Editing a nanobody against a Bacteroidales DUF4625 protein

The surface this nanobody covers, on a DUF4625 domain-containing protein from Bacteroidales, is part loop and part strand, with hydrophobic side chains set among polar and charged ones.

Target sequence: MLSIASAFSCSSDDDTPKDEDKEKPEIVDGKVPNPIDCQQYRRGETIPFRYTFTDNVELGSFNIEIHNNFDHHTHSTEAGDCELDPIKDPVTPWIYNKDFEIPASSKRFEAKQDFKIPENIDCGDYHFMIRVTDAAGWQQIKSVSIKIIDE

Starting nanobody: QVQLVESGGGLVQAGGSLRLSCAASGRISRNAVFAWFRRAPGKEREFVAAIINYIGSTYYTDSVKGRFTISRDHAKNTVSLQMNSLRPEDTAVYYCAADQGSSGWPDEFDSWGQGTRVTVSA

Backbone model:
């Protein structure tokens, strides 16, 4: 008579329901986030980036990617109703893409990073993309519409 | 540099309302953040509310959401904090602060007012 042993041939803990998988990290405002939708900066100014990331288990890293929106494209995370400049072709757009580390074992991290806007780039509408990835590889994305002005 | 002068503090009964005003002078950056902080007796200064100068977006600590409203008057160059449904735990010295975007780190504001006292009696 075969007992319970074969019923527990135990392929590890793979009987965990999908809902017990780690959730995506979150991007939260904290006190006063920066940048926020429709915010305007001049060339040469510094964007004092600040956002708070949380995760139910452990944060991994975050990425900042900046590209022009002179063609008025959209991302899956919608920006607010910002007044956009007329469509134009880029000449010398600001392009930025960099990964940043988050201290190990962090469940909450206030990210602060200065981003100097180059002096000699196209003014206009840009997307400021924030990506946070937890230790398990789940990712949250936030797209922020900003404008770089000449004044 | 920006100079900030608060006014409007006083004694009010619980459930009442009070409006604080902060007069700003000097050059104000488009992205300047104006904020109200408060310090209750025996406690550290805590964030209450903020408004971003040009865009007008507002932020509030959880304990005041729905009761307090921060606003900006560009013509008079003032920042106001309308405080409704006041509670005894709102008793504090309230400070106006401004951050011109040179920092924001960590919770440092470039300019601070002298404070105005608010007392909410039971």
């Amino acid at each position: 008579m075969l007992s319970i042993a074969s019923a527990f041939s135990c392929s590890s803990d793979d009987d965990t329901p999908k809902d017990e998988d780690k959730e995506k990290p979150e991007i939260v405002d904290g006190k006063v986030p920066n940048p926020i939708d429709c915010q305007q900066y001049r060339r040469g100014e510094t964007i004092p980036f600040r956002y708070t990331f949380t995760d139910n288990v452990e944060l991994g890293s975050f990425n900042i990617e900046i590209h022009n929106n002179f063609d008025h494209h959209t991302h899956s995370t919608e920006a607010g109703d910002c007044e956009l400049d007329p469509i134009k072709d880029p000449v010398t757009p600001w392009i930025y893409n960099k990964d940043f580390e988050i201290p190990a074992s962090s469940k909450r991290f206030e990210a602060k990073q200065d981003f100097k806007i180059p002096e000699n780039i196209d003014c206009g509408d840009y997307h400021f993309m924030i990506r946070v990835t937890d230790a398990a590889g789940w990712q949250q994305i936030k797209s922020v519409s900003i404008k770089i002005i000449d004044e | 540099q920006v100079q900030l002068v608060e006014s409007g503090g006083g004694l009010v009964q619980a459930g009442g309302s009070l409006r604080l005003s902060c007069a700003a002078s000097g050059r104000i950056s488009r992205n300047a953040v104006f904020a109200w902080f408060r310090r209750a007796p025996g406690k550290e200064r805590e964030f209450v509310a903020a408004i971003i100068n040009y865009i007008g977006s507002t932020y509030y600590t959880d304990s005041v959401k729905g009761r307090f409203t921060i606003s900006r008057d560009h013509a008079k160059n003032t920042v106001s904090l309308q405080m409704n449904s006041l509670r005894p735990e709102d008793t504090a010295v309230y400070y106006c602060a401004a951050d011109q975007g040179s920092s924001g780190w960590p919770d440092e504001f470039d300019s601070w007012g002298q404070g105005t006292r608010v007392t909410v009696s039971a």

Numbering runs sequentially along each chain and follows no antibody scheme. At the start, binder residues Val33, Phe47, Ile52, Ile55 and Tyr59 cover the target loop from Lys31 to Gln39, while Trp105, in the binder's third binding loop (CDR3), rests against target Lys112.

Each variant is compared with the parent, the best design so far. All structures and outcomes come from computation, not from experiment.

1. Problem: Is the I55S/W105F variant a better binder than the parent? Solution: No, it is predicted to be a poorer one. In the parent, Ile55 lies against target Cys38 and Gln39, and Trp105 against Lys112. Both replacements offer less nonpolar surface, but the variant cannot be placed reliably on the target, and neither edit can be singled out. The parent stays.

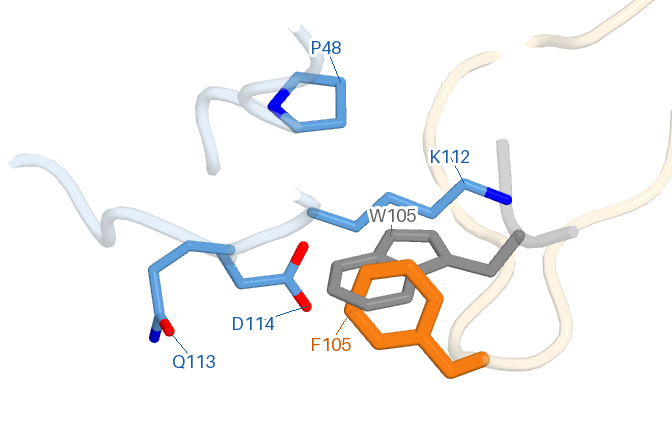
W105F laid onto the parent's pose, with the old side chain gray, the new one orange, and target Pro48, Lys112 and Asp114 blue. Only one of the repeated predictions is pictured each time, with dashes for its possible hydrogen bonds; only those that persist from model to model count as bonds in the text.

2. Problem: Is S102G a gain-of-affinity edit? Solution: Yes, predicted affinity improves. Binder Ser102 has no consistent partner, whereas Gly102 makes a backbone hydrogen bond to target Asn34. Glycine's flexibility may let CDR3 settle closer. Among other shifts, binder Ser103 now meets target Pro48, although binder Asp107 loses its salt bridge to target Lys31. S102G is carried forward.

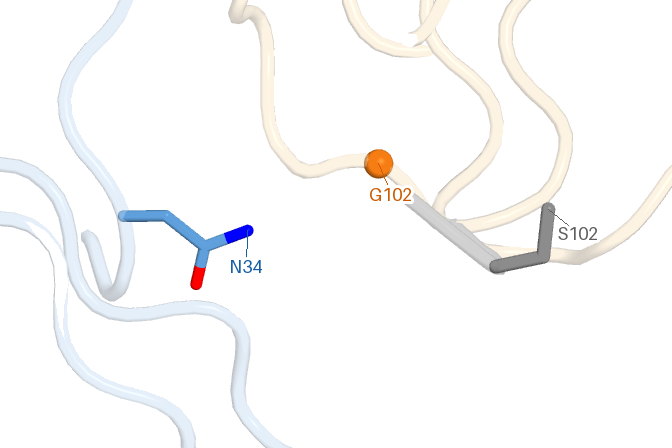
S102G beside target Asn34, with the earlier binder laid onto the variant's pose.

3. Problem: Does I52N/W105D weaken the interaction? Solution: Yes, the modelled interaction is far weaker. The parent's Ile52 sits on target Val32 and Ile36, and its Trp105 on Arg50 and Lys112. Polar asparagine is plausibly a poor match for two hydrophobic partners, but with two edits and no trustworthy structure, the cause stays open. Neither edit is kept.

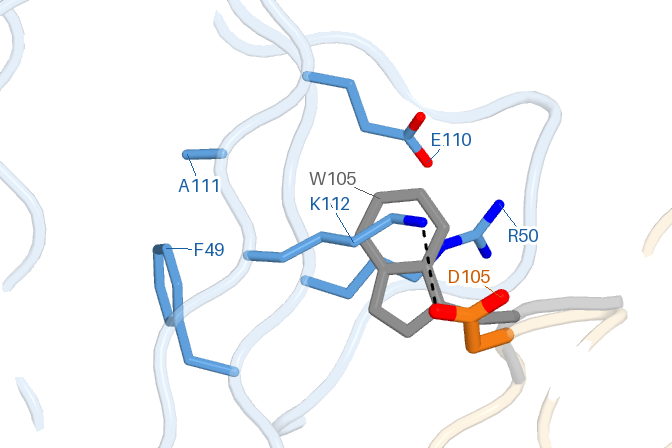
W105D with target Arg50, Glu110 and Lys112.

4. Problem: Is it true that the G104D variant binds more poorly than the parent? Solution: Yes, it is predicted to. Binder Gly104 hydrogen-bonds through its backbone to target Arg50. Aspartate might seem a natural partner for arginine, yet no dependable binding arrangement emerges. The loop may need glycine's small size or backbone freedom here, and Gly104 stays.

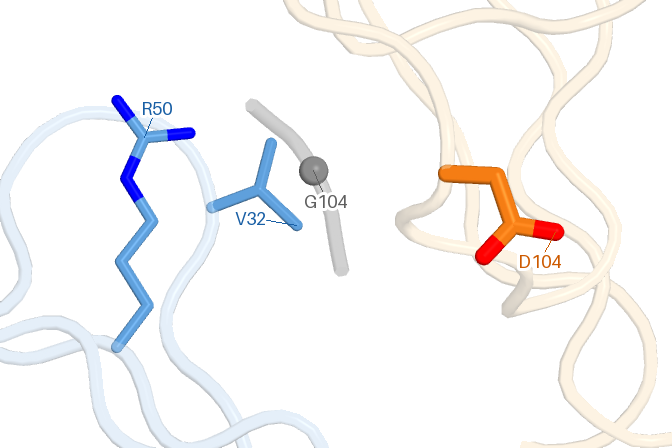
G104D laid onto the parent's pose, near target Val32 and Arg50.

5. Problem: Does Y54F/G101R compromise binding? Solution: It doesn't; it greatly strengthens predicted binding. Binder Gly101 only grazes target Pro48, while Arg101 forms a salt bridge with target Asp114. Binder Phe54 also rests on target Gln40, which Tyr54 hardly reaches. The new charge pair is an appealing explanation, though this variant cannot separate the edits. Both are carried forward.

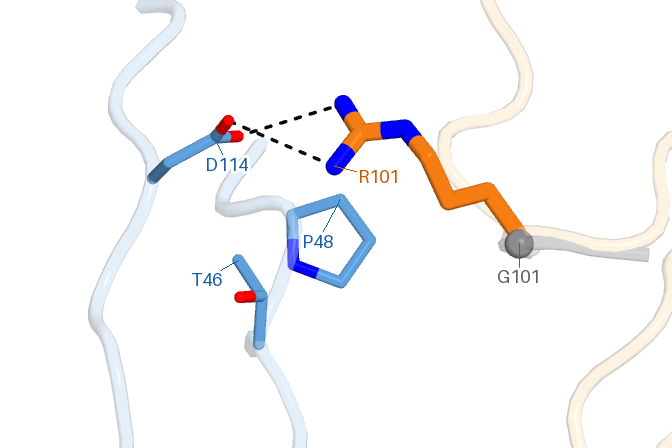
G101R with target Thr46, Pro48 and Asp114.

6. Problem: Does R101A/S103Q make a better binder than the parent? Solution: No, it makes a far poorer one in the prediction. Alanine cannot keep Arg101's bridge to target Asp114, and glutamine needs more room than Ser103 occupies against target Pro48. Either could matter, since the variant's placement is too uncertain to interpret. Both edits are dropped.

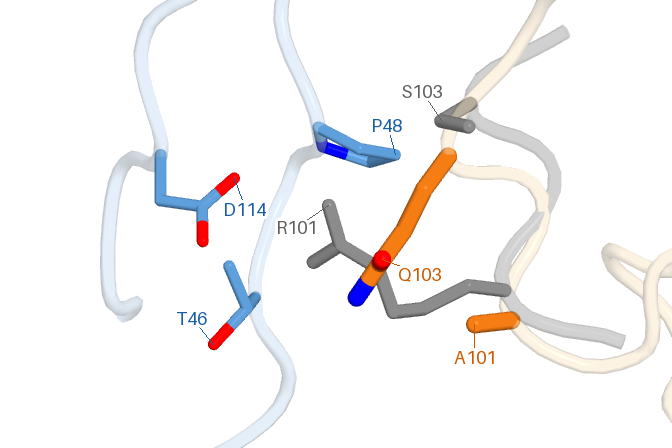
R101A/S103Q laid onto the parent's pose, near target Thr46, Pro48 and Asp114.

7. Problem: Does I55L/W105P bring a gain in affinity? Solution: No, it sharply reduces computed affinity. The parent's Ile55 contacts target Ile36 and Cys38, and its Trp105 spans Arg50, Glu110 and Lys112. Leucine changes the side chain's branching, while proline removes the aromatic ring and constrains the CDR3 backbone. No reliable complex shows which matters more, and the parent is retained.

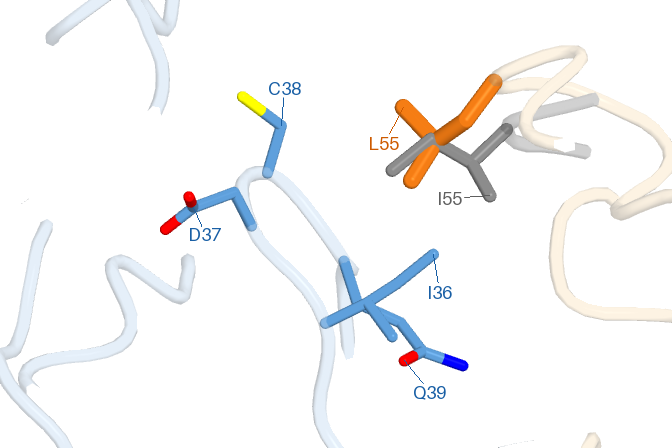
I55L with target Ile36, Asp37, Cys38 and Gln39.

8. Problem: Does R101G/W105Y weaken the interaction? Solution: Yes, it is predicted to weaken it greatly. Binder Tyr105 loses tryptophan's contact with target Glu110 but keeps Arg50 and Lys112, and adds a hydrogen bond to the backbone of Ala111. Binder Gly101 gives up the bridge to target Asp114 and merely brushes Pro48, which looks like the larger loss. Neither edit is kept.

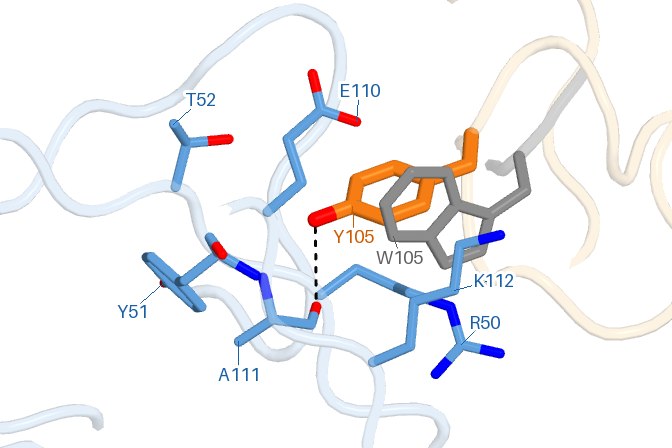
W105Y with target Arg50, Glu110, Ala111 and Lys112.

9. Problem: Is it true that the F54S variant binds more poorly than the parent? Solution: No, predicted binding is comparable. Binder Phe54 leans on target Gln40, and Ser54 finds no lasting contact. The ring therefore seems to add little, which points to Arg101 as the likelier source of the gain in variant 5. The parent keeps Phe54.

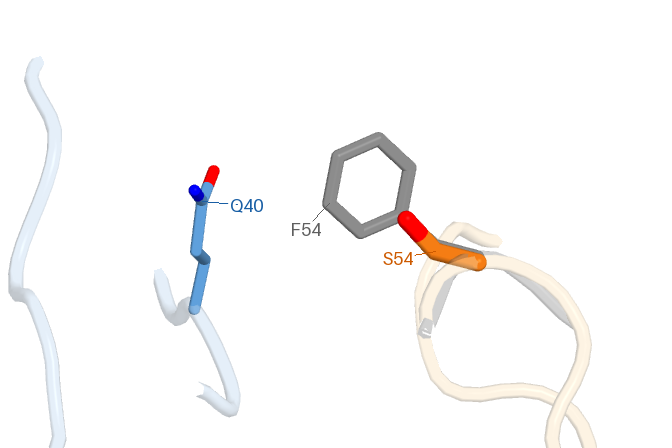
F54S beside target Gln40.

10. Problem: Does I55W compromise binding? Solution: Yes, modelled binding suffers. Binder Trp55 keeps isoleucine's contacts with target Ile36 and Cys38 and adds Gln39 and Gln40. Elsewhere, however, binder Arg30 comes off target Gln40 and binder Asn31 off target Tyr41. The bulky ring may displace neighbouring CDR1, so touching more of the target need not help. Ile55 stays.

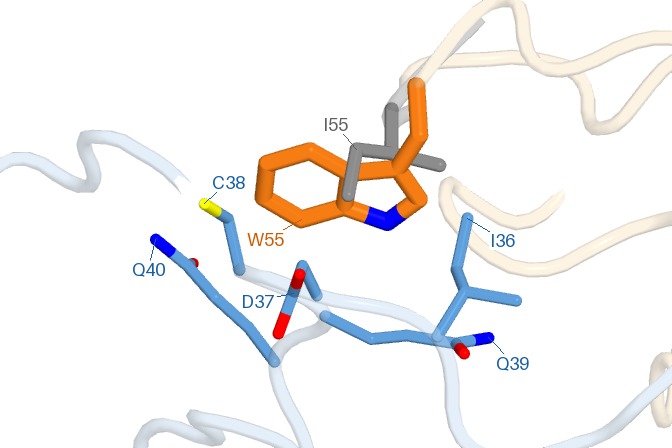
I55W along the target stretch from Ile36 to Gln40.

11. Problem: Is the V33I/R101Q variant a better binder than the parent? Solution: No, it is expected to be a much poorer one. Binder Ile33 meets target Val32, as valine does. Binder Gln101 is long and polar but uncharged, so it loses the bridge to target Asp114 and only skims Pro48. The missing charge is the likelier cause, though it is not isolated here. Both edits are discarded.

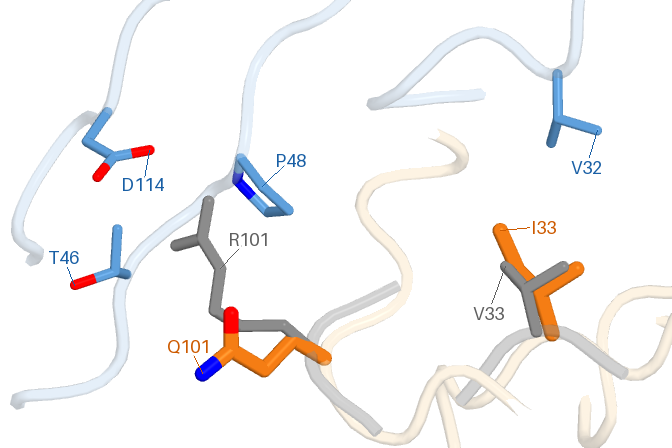
V33I/R101Q with target Val32, Thr46, Pro48 and Asp114.

12. Problem: Is S103Y a gain-of-affinity edit? Solution: No, predicted affinity falls steeply. The parent's small Ser103 fits against target Pro48, and with tyrosine there, no convincing bound structure appears. Crowding is a reasonable inference, and it would also fit the glutamine in variant 6. Ser103 stays.

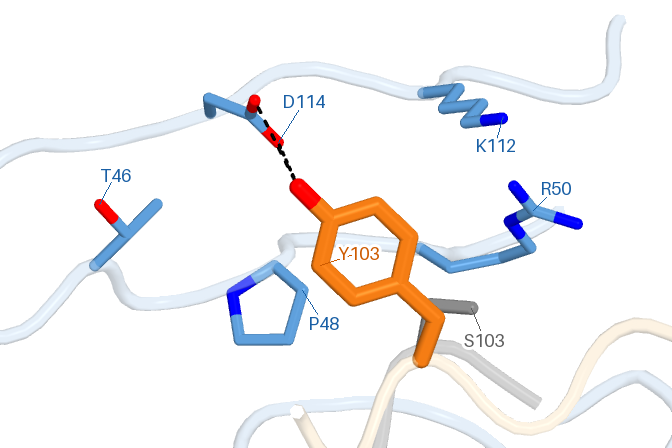
S103Y with target Pro48, Arg50, Lys112 and Asp114.

13. Problem: Does W105L weaken the interaction? Solution: Yes, the computed interaction is weaker. Binder Leu105 still touches target Arg50 and Lys112 but no longer reaches Glu110, and binder Glu108 loses its salt bridge to Lys112. Leucine apparently covers less of this charged patch than tryptophan and offers no polar interaction in return. The edit is dropped.

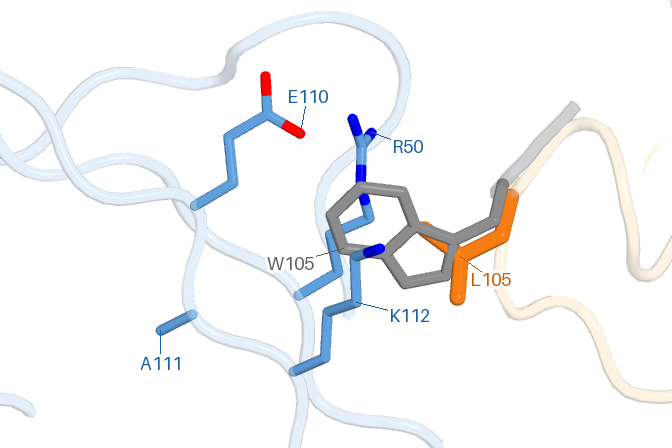
W105L with target Arg50, Glu110, Ala111 and Lys112.

14. Problem: Is it true that the S57A/W105D variant binds more poorly than the parent? Solution: No, it is predicted to bind more strongly. Binder Asp105 trades tryptophan's broad packing for a salt bridge to target Lys112, while binder Glu108 loses its own bridge to that lysine. Binder position 57 only grazes target Ile36, as either serine or alanine. The new charge pair may explain the gain, but the edits are not separated. W105D also appears in variant 3, so that setback may reflect I52N or the earlier parent's lack of Arg101. S57A and W105D are carried forward.

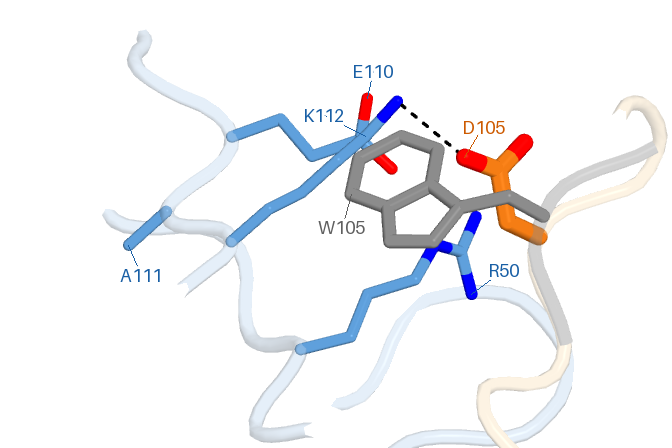
W105D with target Arg50, Glu110, Ala111 and Lys112.

15. Problem: Does I55S/R101P compromise binding? Solution: Yes, predicted binding is severely compromised. The parent's Ile55 lies on target Ile36 and Gln39, and its Arg101 pairs with Asp114. Serine offers little packing surface, while proline removes the charge and stiffens the loop. The variant has no well-defined position on the target, so each edit's share is unknown. The parent stands.

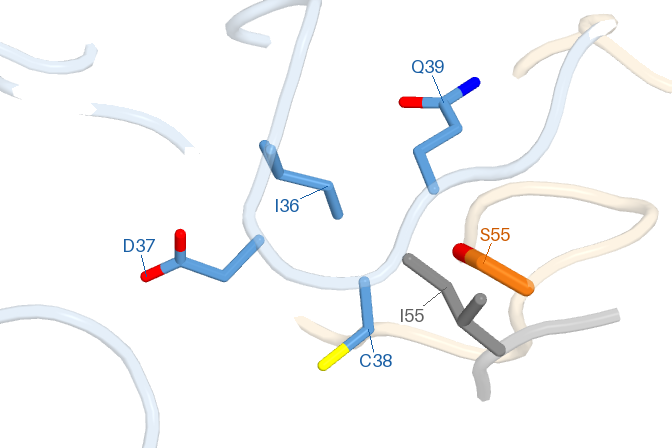
I55S with target Ile36, Asp37, Cys38 and Gln39.

The best design overall is variant 14, which carries Y54F/S57A/G101R/S102G/W105D. Its interface is modelled with confidence, and it is predicted to bind far better than the start.

Final nanobody: QVQLVESGGGLVQAGGSLRLSCAASGRISRNAVFAWFRRAPGKEREFVAAIINFIGATYYTDSVKGRFTISRDHAKNTVSLQMNSLRPEDTAVYYCAADQRGSGDPDEFDSWGQGTRVTVSA

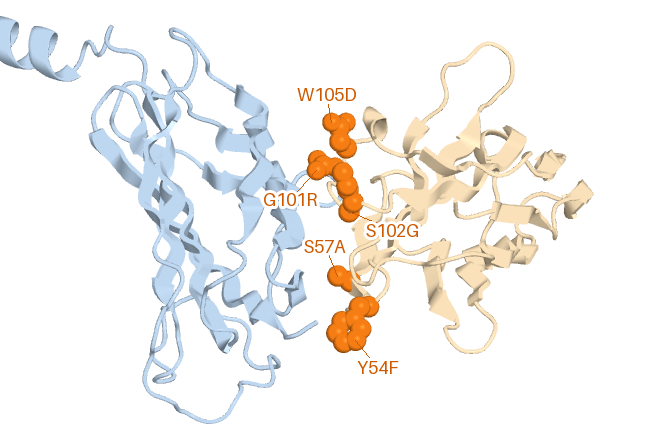
The whole final complex, with the target pale blue, the binder pale orange, and side chains that differ from the start as orange spheres.

So what does this target want? On its strands, the predictions favor complementary charges from CDR3. The clearest case is binder Arg101 opposite target Asp114: every variant that removes it fares far worse, though always alongside a second edit. Binder Asp105, opposite target Lys112, is favored in the company of Arg101 and Ala57. Between those charges, the predictions favor small residues, with Gly102 and Gly104 offering backbone hydrogen bonds to target Asn34 and Arg50, and Ser103 fitting against Pro48.

Over the target loop around Val32 and Ile36, they favor keeping the binder's hydrophobic cover, including Ile52 and a medium-sized Ile55. Binder Val33, Phe47 and Tyr59 complete that cover, though the last two are never varied, and position 54 tolerates losing its ring. The predictions argue against bulky aromatics at binder positions 55 and 103, aspartate at 104, leucine at 105, and giving up the positive charge at 101.